The target was a protein of the OsmC family from the Terrabacteria group, and the sequence may be one domain of it. Several members of this family help bacteria detoxify peroxides.

Target: QRIDFKDIQIEAEVERNEAEANRIEKISMHFIVYADNLSQKKAEKALAISSKNCSMVQSVIGSIDIVESIEVIPLEDK

The binder was an antibody Fv, a heavy-chain and a light-chain variable domain. Its residues carry the prefixes H: and L:, are numbered sequentially along each chain, and are written without a prefix only when they belong to the target.

Starting design: VH: EVQLQQSGPELEKPGASVKISCMASGYSFTFFYMNWVKQSNGKSLEWIGNIFVRRGTIRYNQKFKDKATLTVDKSSSTAYMQLKSLTSEDSAVYYCARPNGRVASSTTMDYWGQGTSVTVSS VL: DIVMTQSPATLSVTPGDRVSLSCRASQSIEDFLHWYQQKSHESPRLLIKYVSPYGIPSRFSGSGSGSDFTLSINSVEPEDVGVYYCQNAYDYPATFGSGTKLEIK

The two are predicted to dock like this:
Amino acid sequence: QRIDFKDIQIEAEVERNEAEANRIEKISMHFIVYADNLSQKKAEKALAISSKNCSMVQSVIGSIDIVESIEVIPLEDK
Amino acid sequence: EVQLQQSGPELEKPGASVKISCMASGYSFTFFYMNWVKQSNGKSLEWIGNIFVRRGTIRYNQKFKDKATLTVDKSSSTAYMQLKSLTSEDSAVYYCARPNGRVASSTTMDYWGQGTSVTVSS
Amino acid sequence: DIVMTQSPATLSVTPGDRVSLSCRASQSIEDFLHWYQQKSHESPRLLIKYVSPYGIPSRFSGSGSGSDFTLSINSVEPEDVGVYYCQNAYDYPATFGSGTKLEIK
Repeated sequence: QRIDFKDIQIEAEVERNEAEANRIEKISMHFIVYADNLSQKKAEKALAISSKNCSMVQSVIGSIDIVESIEVIPLEDK
Repeated sequence: EVQLQQSGPELEKPGASVKISCMASGYSFTFFYMNWVKQSNGKSLEWIGNIFVRRGTIRYNQKFKDKATLTVDKSSSTAYMQLKSLTSEDSAVYYCARPNGRVASSTTMDYWGQGTSVTVSS
Repeated sequence: DIVMTQSPATLSVTPGDRVSLSCRASQSIEDFLHWYQQKSHESPRLLIKYVSPYGIPSRFSGSGSGSDFTLSINSVEPEDVGVYYCQNAYDYPATFGSGTKLEIK
């Protein structure tokens, strides 16, 4: 199926643990996809697959709490 | 520790409006969806809608789009749901709930508030 | 909207019994289904996320795919009394089944 895609933006926030050497403790990410013919649920599934296959995410999971979310915005008129 | 603390019971007359609050703590409030759920007769569960707090993006169950209004106050980490034109059918317990997990569905409800009872008198 | 149908409405059992609670979706929802437990005077609690256990006692398990799903309890304990709801997590709007009340004889 053809997805009419225009842009992806990412918003993120980092939380640190000062008691444990100021290490990164949590990363929160929100993906914003501007597209037509892409349902919210399909976008959520795609993010889960991409996150699972991301070597960087897999390298830090277990020591850094990673939270990811996504929303789809139709391309029409903004 | 994630906590969702809702406002107390409401007793209202038909035709009135009520605004329920859900104060969030223990997490980064703006990076999560907040869901709202109606429970009628102590059993029937209905999803009202959700809001992605940071961007203010709202989705309503079509059944509730002319009944409920979802808002947030980022500075107080509080989500609100206003119910207008109350009838006896709006008498229910209302919950706020948010997802958790590394990649969360927008409608997964891991953490729930304690519920707010709304009673509409005849 | 995706209609979620649960059966039975009430299930009366003896502690130690193995029980199964059924949930059927009106269309395929793949494996995007959640189960919640609600005890008397409490908020719902997420038990099963995407058919898989979520921080819960090992006696609970979820199974199924497509449109037919089962919550299994391999040895019921008195603390399991409550109402169990399934939820469509596949598409908007989120929809819930009408619940199965589990009670002890």

The site combined strands and helices. The strands offered acids (Glu11, Glu13, Glu68, Glu71) beside apolar residues such as Ile66 and Val67. The helices offered lysines (Lys41, Lys42, Lys45) around Glu44, with Ser51, Val57 and Gln58 further along. All structures and outcomes here were computed from interface scores; nothing was measured at the bench. Each candidate was compared with the reference, the best design so far.

## Candidate 1: H:Phe31 to Gln, H:Arg102 to Tyr

H:Phe31, in CDR-H1, lay across Glu11, Ala12, Glu13, Ser28, Met29 and His30. H:Arg102, in CDR-H3, hydrogen-bonded to Ser51, packed on Ile61 and Ile66, and paired with Glu68 through both charge and backbone. Seemingly, the double variant's predicted affinity for the target, compared with that of the reference, was lower, and the reference stood. H:Tyr102 kept everything but the salt bridge, while H:Gln31 reached only Ser28 and Val67. The smaller, polar glutamine probably cost packing, though the pair was not separated.

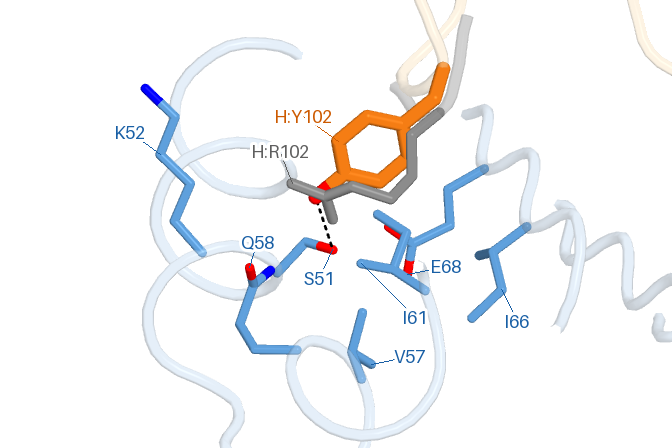
H:Arg102 to Tyr, with target residues Ser51, Ile61, Ile66 and Glu68 among those drawn; old side chain gray, new one orange, target blue. Here and below, any dashes link polar atoms that lie close in one sampled model; only those that persist from model to model count as bonds in the text.

## Candidate 2: H:Arg102 to Ser, H:Ser105 to Arg, L:Tyr90 to Phe

H:Arg102 had the contacts just described. H:Ser105, also in CDR-H3, hydrogen-bonded to Glu44, and L:Tyr90, in CDR-L3, made only slight contact with Lys41. For binding to the target, this triple mutation was predicted to be harmful, and it was dropped. H:Ser102 retained only the backbone bond to Glu68, H:Arg105 packed on Glu44, and L:Phe90 changed nothing visible. Serine was probably too small to replace the arginine's contacts.

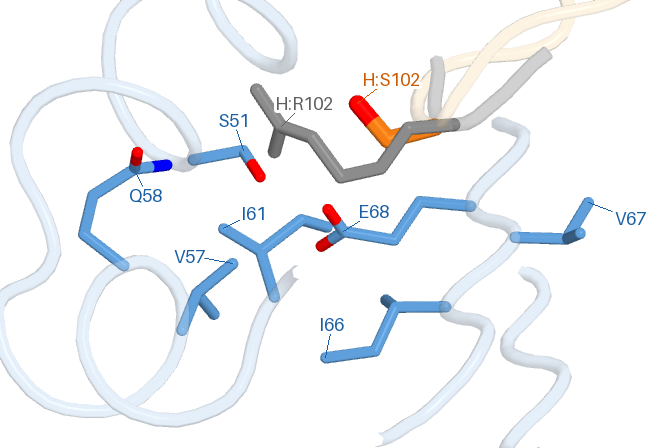
H:Arg102 to Ser, drawn with target residues including Ser51, Ile61, Ile66 and Glu68.

## Candidate 3: H:Phe31 to Tyr, H:Ser106 to Arg

H:Phe31 covered the strand residues from Glu11 to Glu13 and Ser28 to His30. H:Ser106, in CDR-H3, hydrogen-bonded to Glu44 through both its backbone and its side chain. When you put this pair into the binder, predicted affinity for the target fell, and by a large margin; the reference was unchanged. The model gave no trustworthy placement, so the contacts explain nothing here, and neither mutation can be singled out.

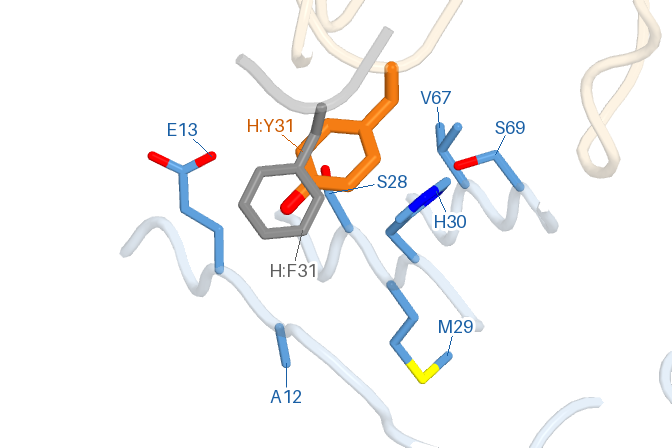
H:Phe31 to Tyr, drawn with target residues including Ala12, Glu13, Met29 and His30.

## Candidate 4: H:Arg54 to Leu, H:Arg55 to Leu

Both arginines sat in CDR-H2. H:Arg54 formed a salt bridge with Glu11; H:Arg55 bridged Glu11 and Glu71 and packed on Ile32. Consider this double mutation. Relative to the reference, the predicted affinity of this binder for the target was lowered, so both arginines stayed. H:Leu54 still packed on Glu11, but H:Leu55 only grazed Ile32 and Glu71. Leucine carries no charge to answer the acids, which likely explains the loss.

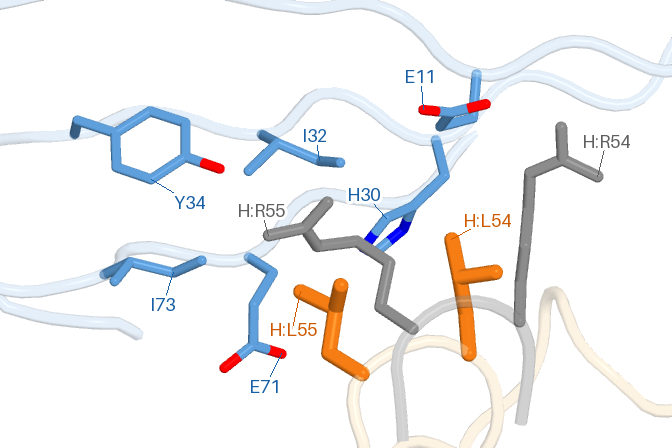
H:Arg54 to Leu and H:Arg55 to Leu, drawn with target residues including Glu11, Ile32 and Glu71.

## Candidate 5: H:Ser106 to Val, L:Tyr90 to Gly

H:Ser106 held Glu44 with its two hydrogen bonds, and L:Tyr90 lay at the edge of Lys41. Seemingly, this variant's predicted affinity for the target, compared with that of the reference, was lower, and neither mutation was kept. H:Val106 packed on Glu44 without hydrogen bonds, while the backbone of L:Gly90 gained one to Lys45. An apolar side chain probably suited the charged Glu44 poorly, although the light-chain change may have contributed.

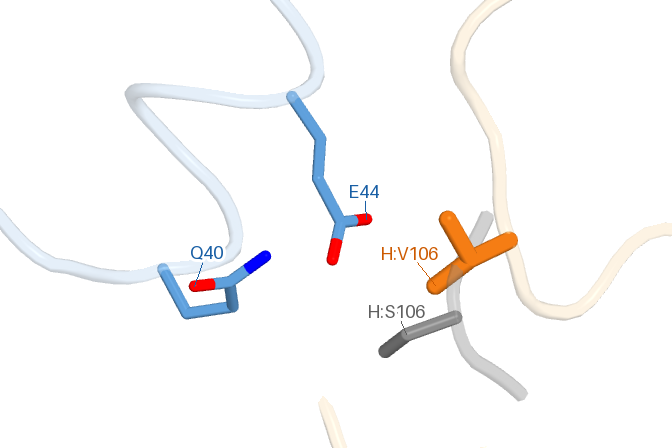
H:Ser106 to Val, drawn with target residues Gln40 and Glu44.

## Candidate 6: H:Arg54 to Thr, H:Arg59 to Gly

H:Arg54 again supplied the salt bridge to Glu11. H:Arg59, at the far end of CDR-H2, made marginal contact with Gln40 and Val72. For binding to the target, this pair was predicted to be harmful, and the reference stood. Neither new residue kept a steady contact, and H:Phe32 lost its packing on Val67. The missing positive charge opposite Glu11 is a likely part of the reason.

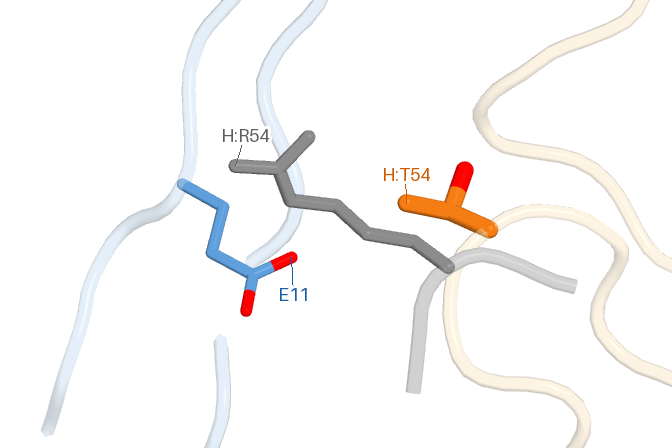
H:Arg54 to Thr, drawn with target residue Glu11.

## Candidate 7: H:Phe31 to Leu, H:Ser106 to Gly

Here H:Phe31, with its broad contact on the strands, and H:Ser106, with its bonds to Glu44, were replaced together. When you put this pair into the binder, predicted affinity for the target fell heavily, and both were discarded. The modelled placement was too uncertain to read contacts from, so the cause stays open.

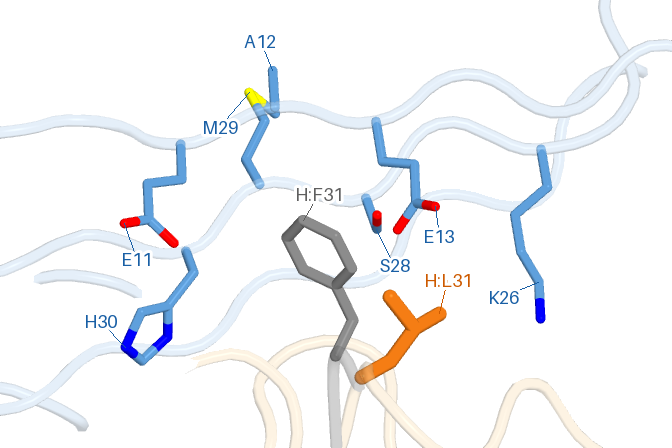
H:Phe31 to Leu, drawn with target residues including Glu11, Ala12, Met29 and His30.

## Candidate 8: H:Arg102 to Tyr, H:Ala104 to Ser

H:Arg102 still bridged Glu68, bonded to Ser51 and packed on Ile61 and Ile66. H:Ala104, two residues along CDR-H3, shared a backbone-to-backbone hydrogen bond with Glu68. Consider this double mutation. Relative to the reference, the predicted affinity of this binder for the target was raised, and the variant became the new reference. H:Tyr102 hydrogen-bonded to the backbone of Ser51 and to Gln58, and packed on Ser51, Val57, Ile61, Ile66 and Glu68. H:Ser104 only brushed Glu44 and Glu68. Tyrosine's aromatic ring and hydroxyl plausibly suited this mixed pocket, but serine's share is unknown.

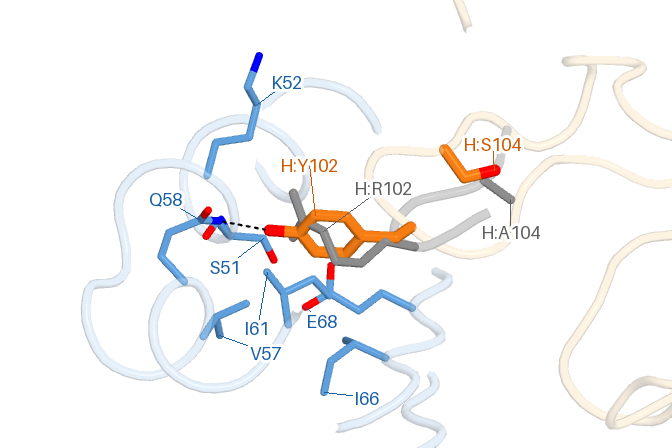
H:Arg102 to Tyr and H:Ala104 to Ser, drawn with target residues including Ser51, Val57, Gln58 and Ile66.

## Candidate 9: H:Phe31 to Leu, H:Phe52 to Asn, H:Tyr102 to Asn

In the new reference H:Phe31 packed on Ala12, Glu13, Ser28, Met29 and His30; H:Phe52, in CDR-H2, on His30, Ser69 and Glu71; and H:Tyr102 filled the Ser51 to Ile66 region. Seemingly, the triple variant's predicted affinity for the target, compared with that of the reference, was far lower, and the reference stayed. H:Leu31 made slight contacts, H:Asn52 hydrogen-bonded to Glu71, and H:Asn102 kept only a backbone bond to Glu68. The whole binder also shifted. Losing three aromatic side chains together probably removed much of the packing.

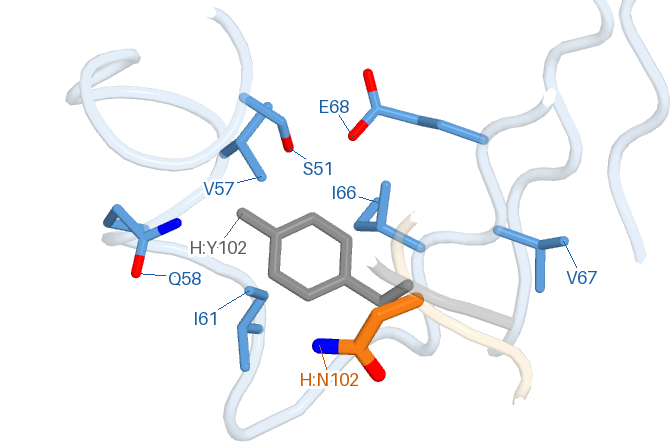
H:Tyr102 to Asn, drawn with target residues including Ser51, Gln58, Ile61 and Glu68.

## Candidate 10: H:Tyr27 to Gln, H:Gly101 to Lys, H:Tyr102 to Arg

H:Tyr27, in CDR-H1, just reached Lys26. H:Gly101 shared a backbone hydrogen bond with Glu68, next to the well-packed H:Tyr102. For binding to the target, this triple mutation was predicted to be harmful, and it was not carried forward. H:Gln27 behaved like the tyrosine, and H:Lys101 gained a salt bridge with Asp65, but H:Arg102 packed only on Ile61. One new charge pair apparently did not repay the contacts lost at position 102.

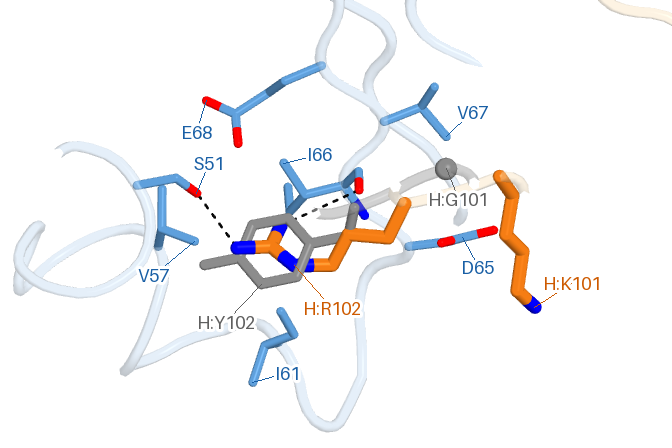
H:Gly101 to Lys and H:Tyr102 to Arg, drawn with target residues including Ser51, Ile61, Asp65 and Glu68.

## Candidate 11: H:Tyr27 to Leu, H:Gly101 to Val

H:Tyr27 made its faint contact with Lys26, and H:Gly101 its backbone bond to Glu68. When you put this pair into the binder, predicted affinity for the target fell sharply, leaving the reference in place. No reliable arrangement emerged from the model, so the loss cannot be traced to particular contacts or to one mutation.

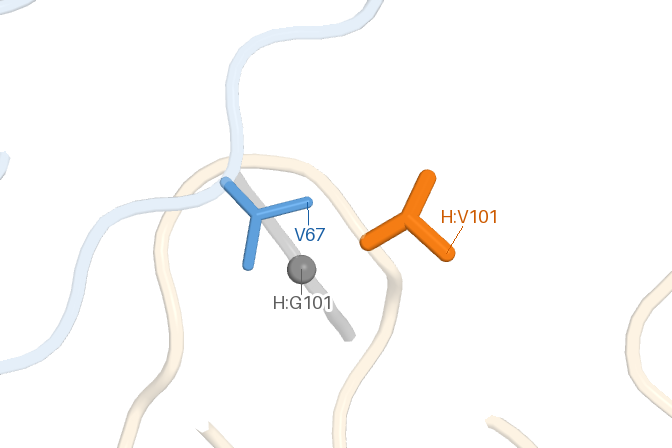
H:Gly101 to Val, drawn with target residue Val67.

## Candidate 12: H:Phe32 to Gly, H:Tyr33 to Ile, H:Gly101 to Lys

H:Phe32 packed on Val67, H:Tyr33 hydrogen-bonded to the backbone of Ile70, and H:Gly101 bonded to Glu68 through its backbone. Consider this triple mutation. Relative to the reference, the predicted affinity of this binder for the target was greatly lowered, and nothing was kept. Again the modelled complex was too unsure to show what replaced the old contacts, so the result stands without a structural explanation.

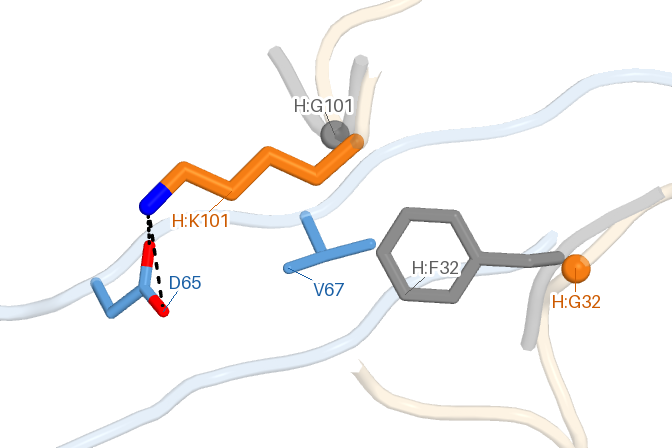
H:Phe32 to Gly and H:Gly101 to Lys, drawn with target residues Asp65 and Val67.

## Candidate 13: H:Phe52 to Trp, H:Tyr102 to Phe

H:Phe52 packed on His30, Ser69 and Glu71, while H:Tyr102 combined packing with hydrogen bonds to Gln58 and the backbone of Ser51. Seemingly, the double variant's predicted affinity for the target, compared with that of the reference, was far lower, and the reference held. H:Trp52 stayed on His30 and Ser69 and hydrogen-bonded to Glu71. H:Phe102 kept all the packing but neither hydrogen bond. The absent hydroxyl probably mattered, though H:Trp52 may share the blame, and contacts elsewhere were lost too.

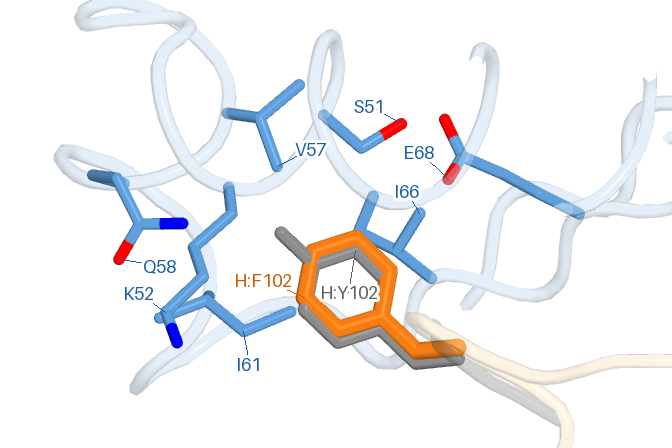
H:Tyr102 to Phe, drawn with target residues including Ser51, Val57, Gln58 and Ile66.

## Candidate 14: H:Ser105 to Leu, L:Tyr92 to Asp

H:Ser105 hydrogen-bonded to Lys41 and Glu44, and L:Tyr92, in CDR-L3, packed on Gln40 and Lys41. For binding to the target, this pair was predicted to be beneficial, and it became the new reference. H:Leu105 packed on Glu44 and Lys45, and L:Asp92 formed a salt bridge with Lys41. H:Arg59 also gained a salt bridge with Glu44, despite lying near the like-charged Lys41. The acid opposite a lysine is a sensible source of the gain, but leucine's part was not isolated.

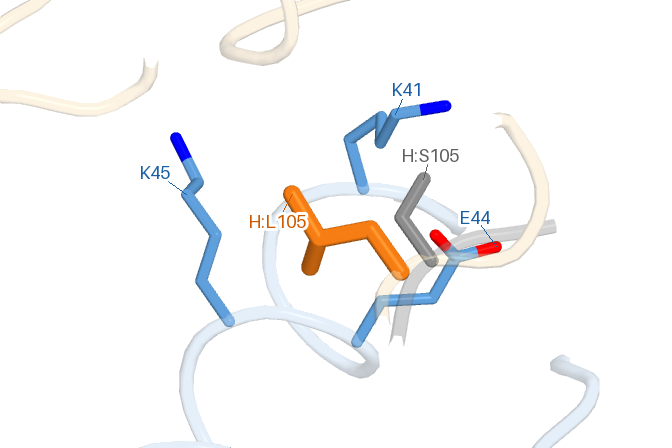
H:Ser105 to Leu, drawn with target residues Lys41, Glu44 and Lys45.

## Candidate 15: H:Arg54 to Leu, H:Leu105 to Met, H:Thr107 to Gly

H:Arg54 now bridged both Glu11 and Glu13, H:Leu105 packed on Glu44 and Lys45, and H:Thr107, late in CDR-H3, hydrogen-bonded to Lys41. When you put this triple mutation into the binder, predicted affinity for the target fell by a large margin, and the reference stood. H:Leu54 packed on His30 instead, H:Met105 kept only Glu44, and H:Gly107 scarcely met Lys41. Loss of the arginine's charge beside two acids was probably one contributor among several.

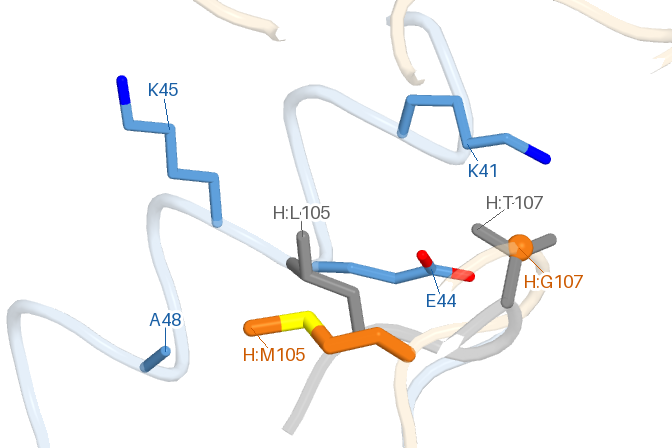
H:Leu105 to Met and H:Thr107 to Gly, drawn with target residues Lys41, Glu44, Lys45 and Ala48.

## Candidate 16: H:Phe31 to Trp, H:Tyr33 to Phe, L:Ser52 to Glu

H:Phe31 covered Glu11 to Glu13 and Ser28 to His30. H:Tyr33 hydrogen-bonded to Gln40 and to the backbone of Ile70, and L:Ser52, in CDR-L2, had no steady contact. Consider this triple mutation. Relative to the reference, the predicted affinity of this binder for the target was raised, and all three changes were carried forward. H:Trp31 kept the full patch and added a hydrogen bond to Glu13, H:Phe33 packed on Glu71, and L:Glu52 still touched nothing steadily. The larger aromatic at position 31 plausibly helped, but the three were never tested apart.

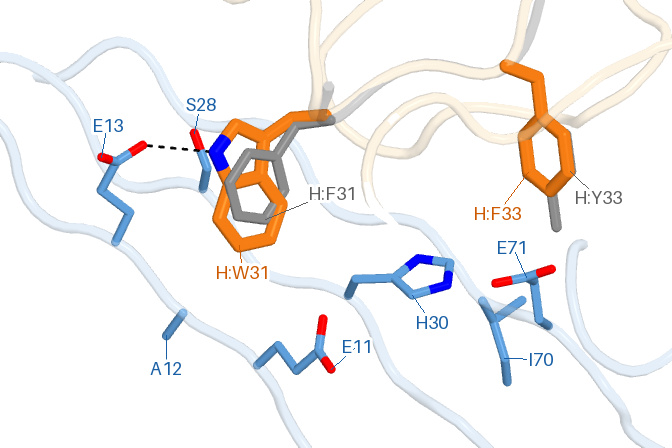
H:Phe31 to Trp and H:Tyr33 to Phe, drawn with target residues including Glu11, Glu13, His30 and Glu71.

## What this target wanted from a binder

Candidate 16 was the overall best, with a predicted affinity far above that of the starting design.

Final design: VH: EVQLQQSGPELEKPGASVKISCMASGYSFTWFFMNWVKQSNGKSLEWIGNIFVRRGTIRYNQKFKDKATLTVDKSSSTAYMQLKSLTSEDSAVYYCARPNGYVSLSTTMDYWGQGTSVTVSS VL: DIVMTQSPATLSVTPGDRVSLSCRASQSIEDFLHWYQQKSHESPRLLIKYVEPYGIPSRFSGSGSGSDFTLSINSVEPEDVGVYYCQNAYDDPATFGSGTKLEIK

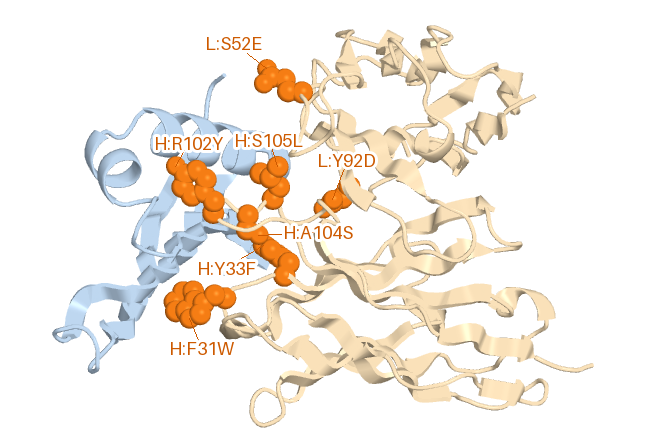
The whole final complex, with the target pale blue, the binder pale orange, and side chains that differ from the start as orange spheres.

The predictions favored a large aromatic at H:31 against the strands around Glu11 to Glu13 and Ser28 to His30. Phenylalanine served and tryptophan appeared in the best design, whereas glutamine, leucine and tyrosine appeared only in losing combinations. They favored arginine at H:54 and H:55, facing Glu11 and Glu71; every variant lacking H:Arg54 lost ground, though always with another change alongside.

At H:102 they favored tyrosine, which both packs and hydrogen-bonds near Ser51, Gln58 and Ile66. It failed once, beside H:Gln31, while serine, asparagine, arginine and phenylalanine never appeared in a winner. H:Ser106 was best left to hold Glu44, and H:Gly101 was best left small, since every set that altered either one lost. H:Phe52 also looked worth keeping.

Toward the helix lysines, an acid at L:92 and leucine at H:105 came in together with a gain, so their credit is shared. The things to avoid were removing positive charge opposite the strand acids, trading aromatics for small or polar side chains, and expecting one new salt bridge to pay for a lost pocket. Since most mutations came in groups, these are leanings of the predictions, best tested one change at a time.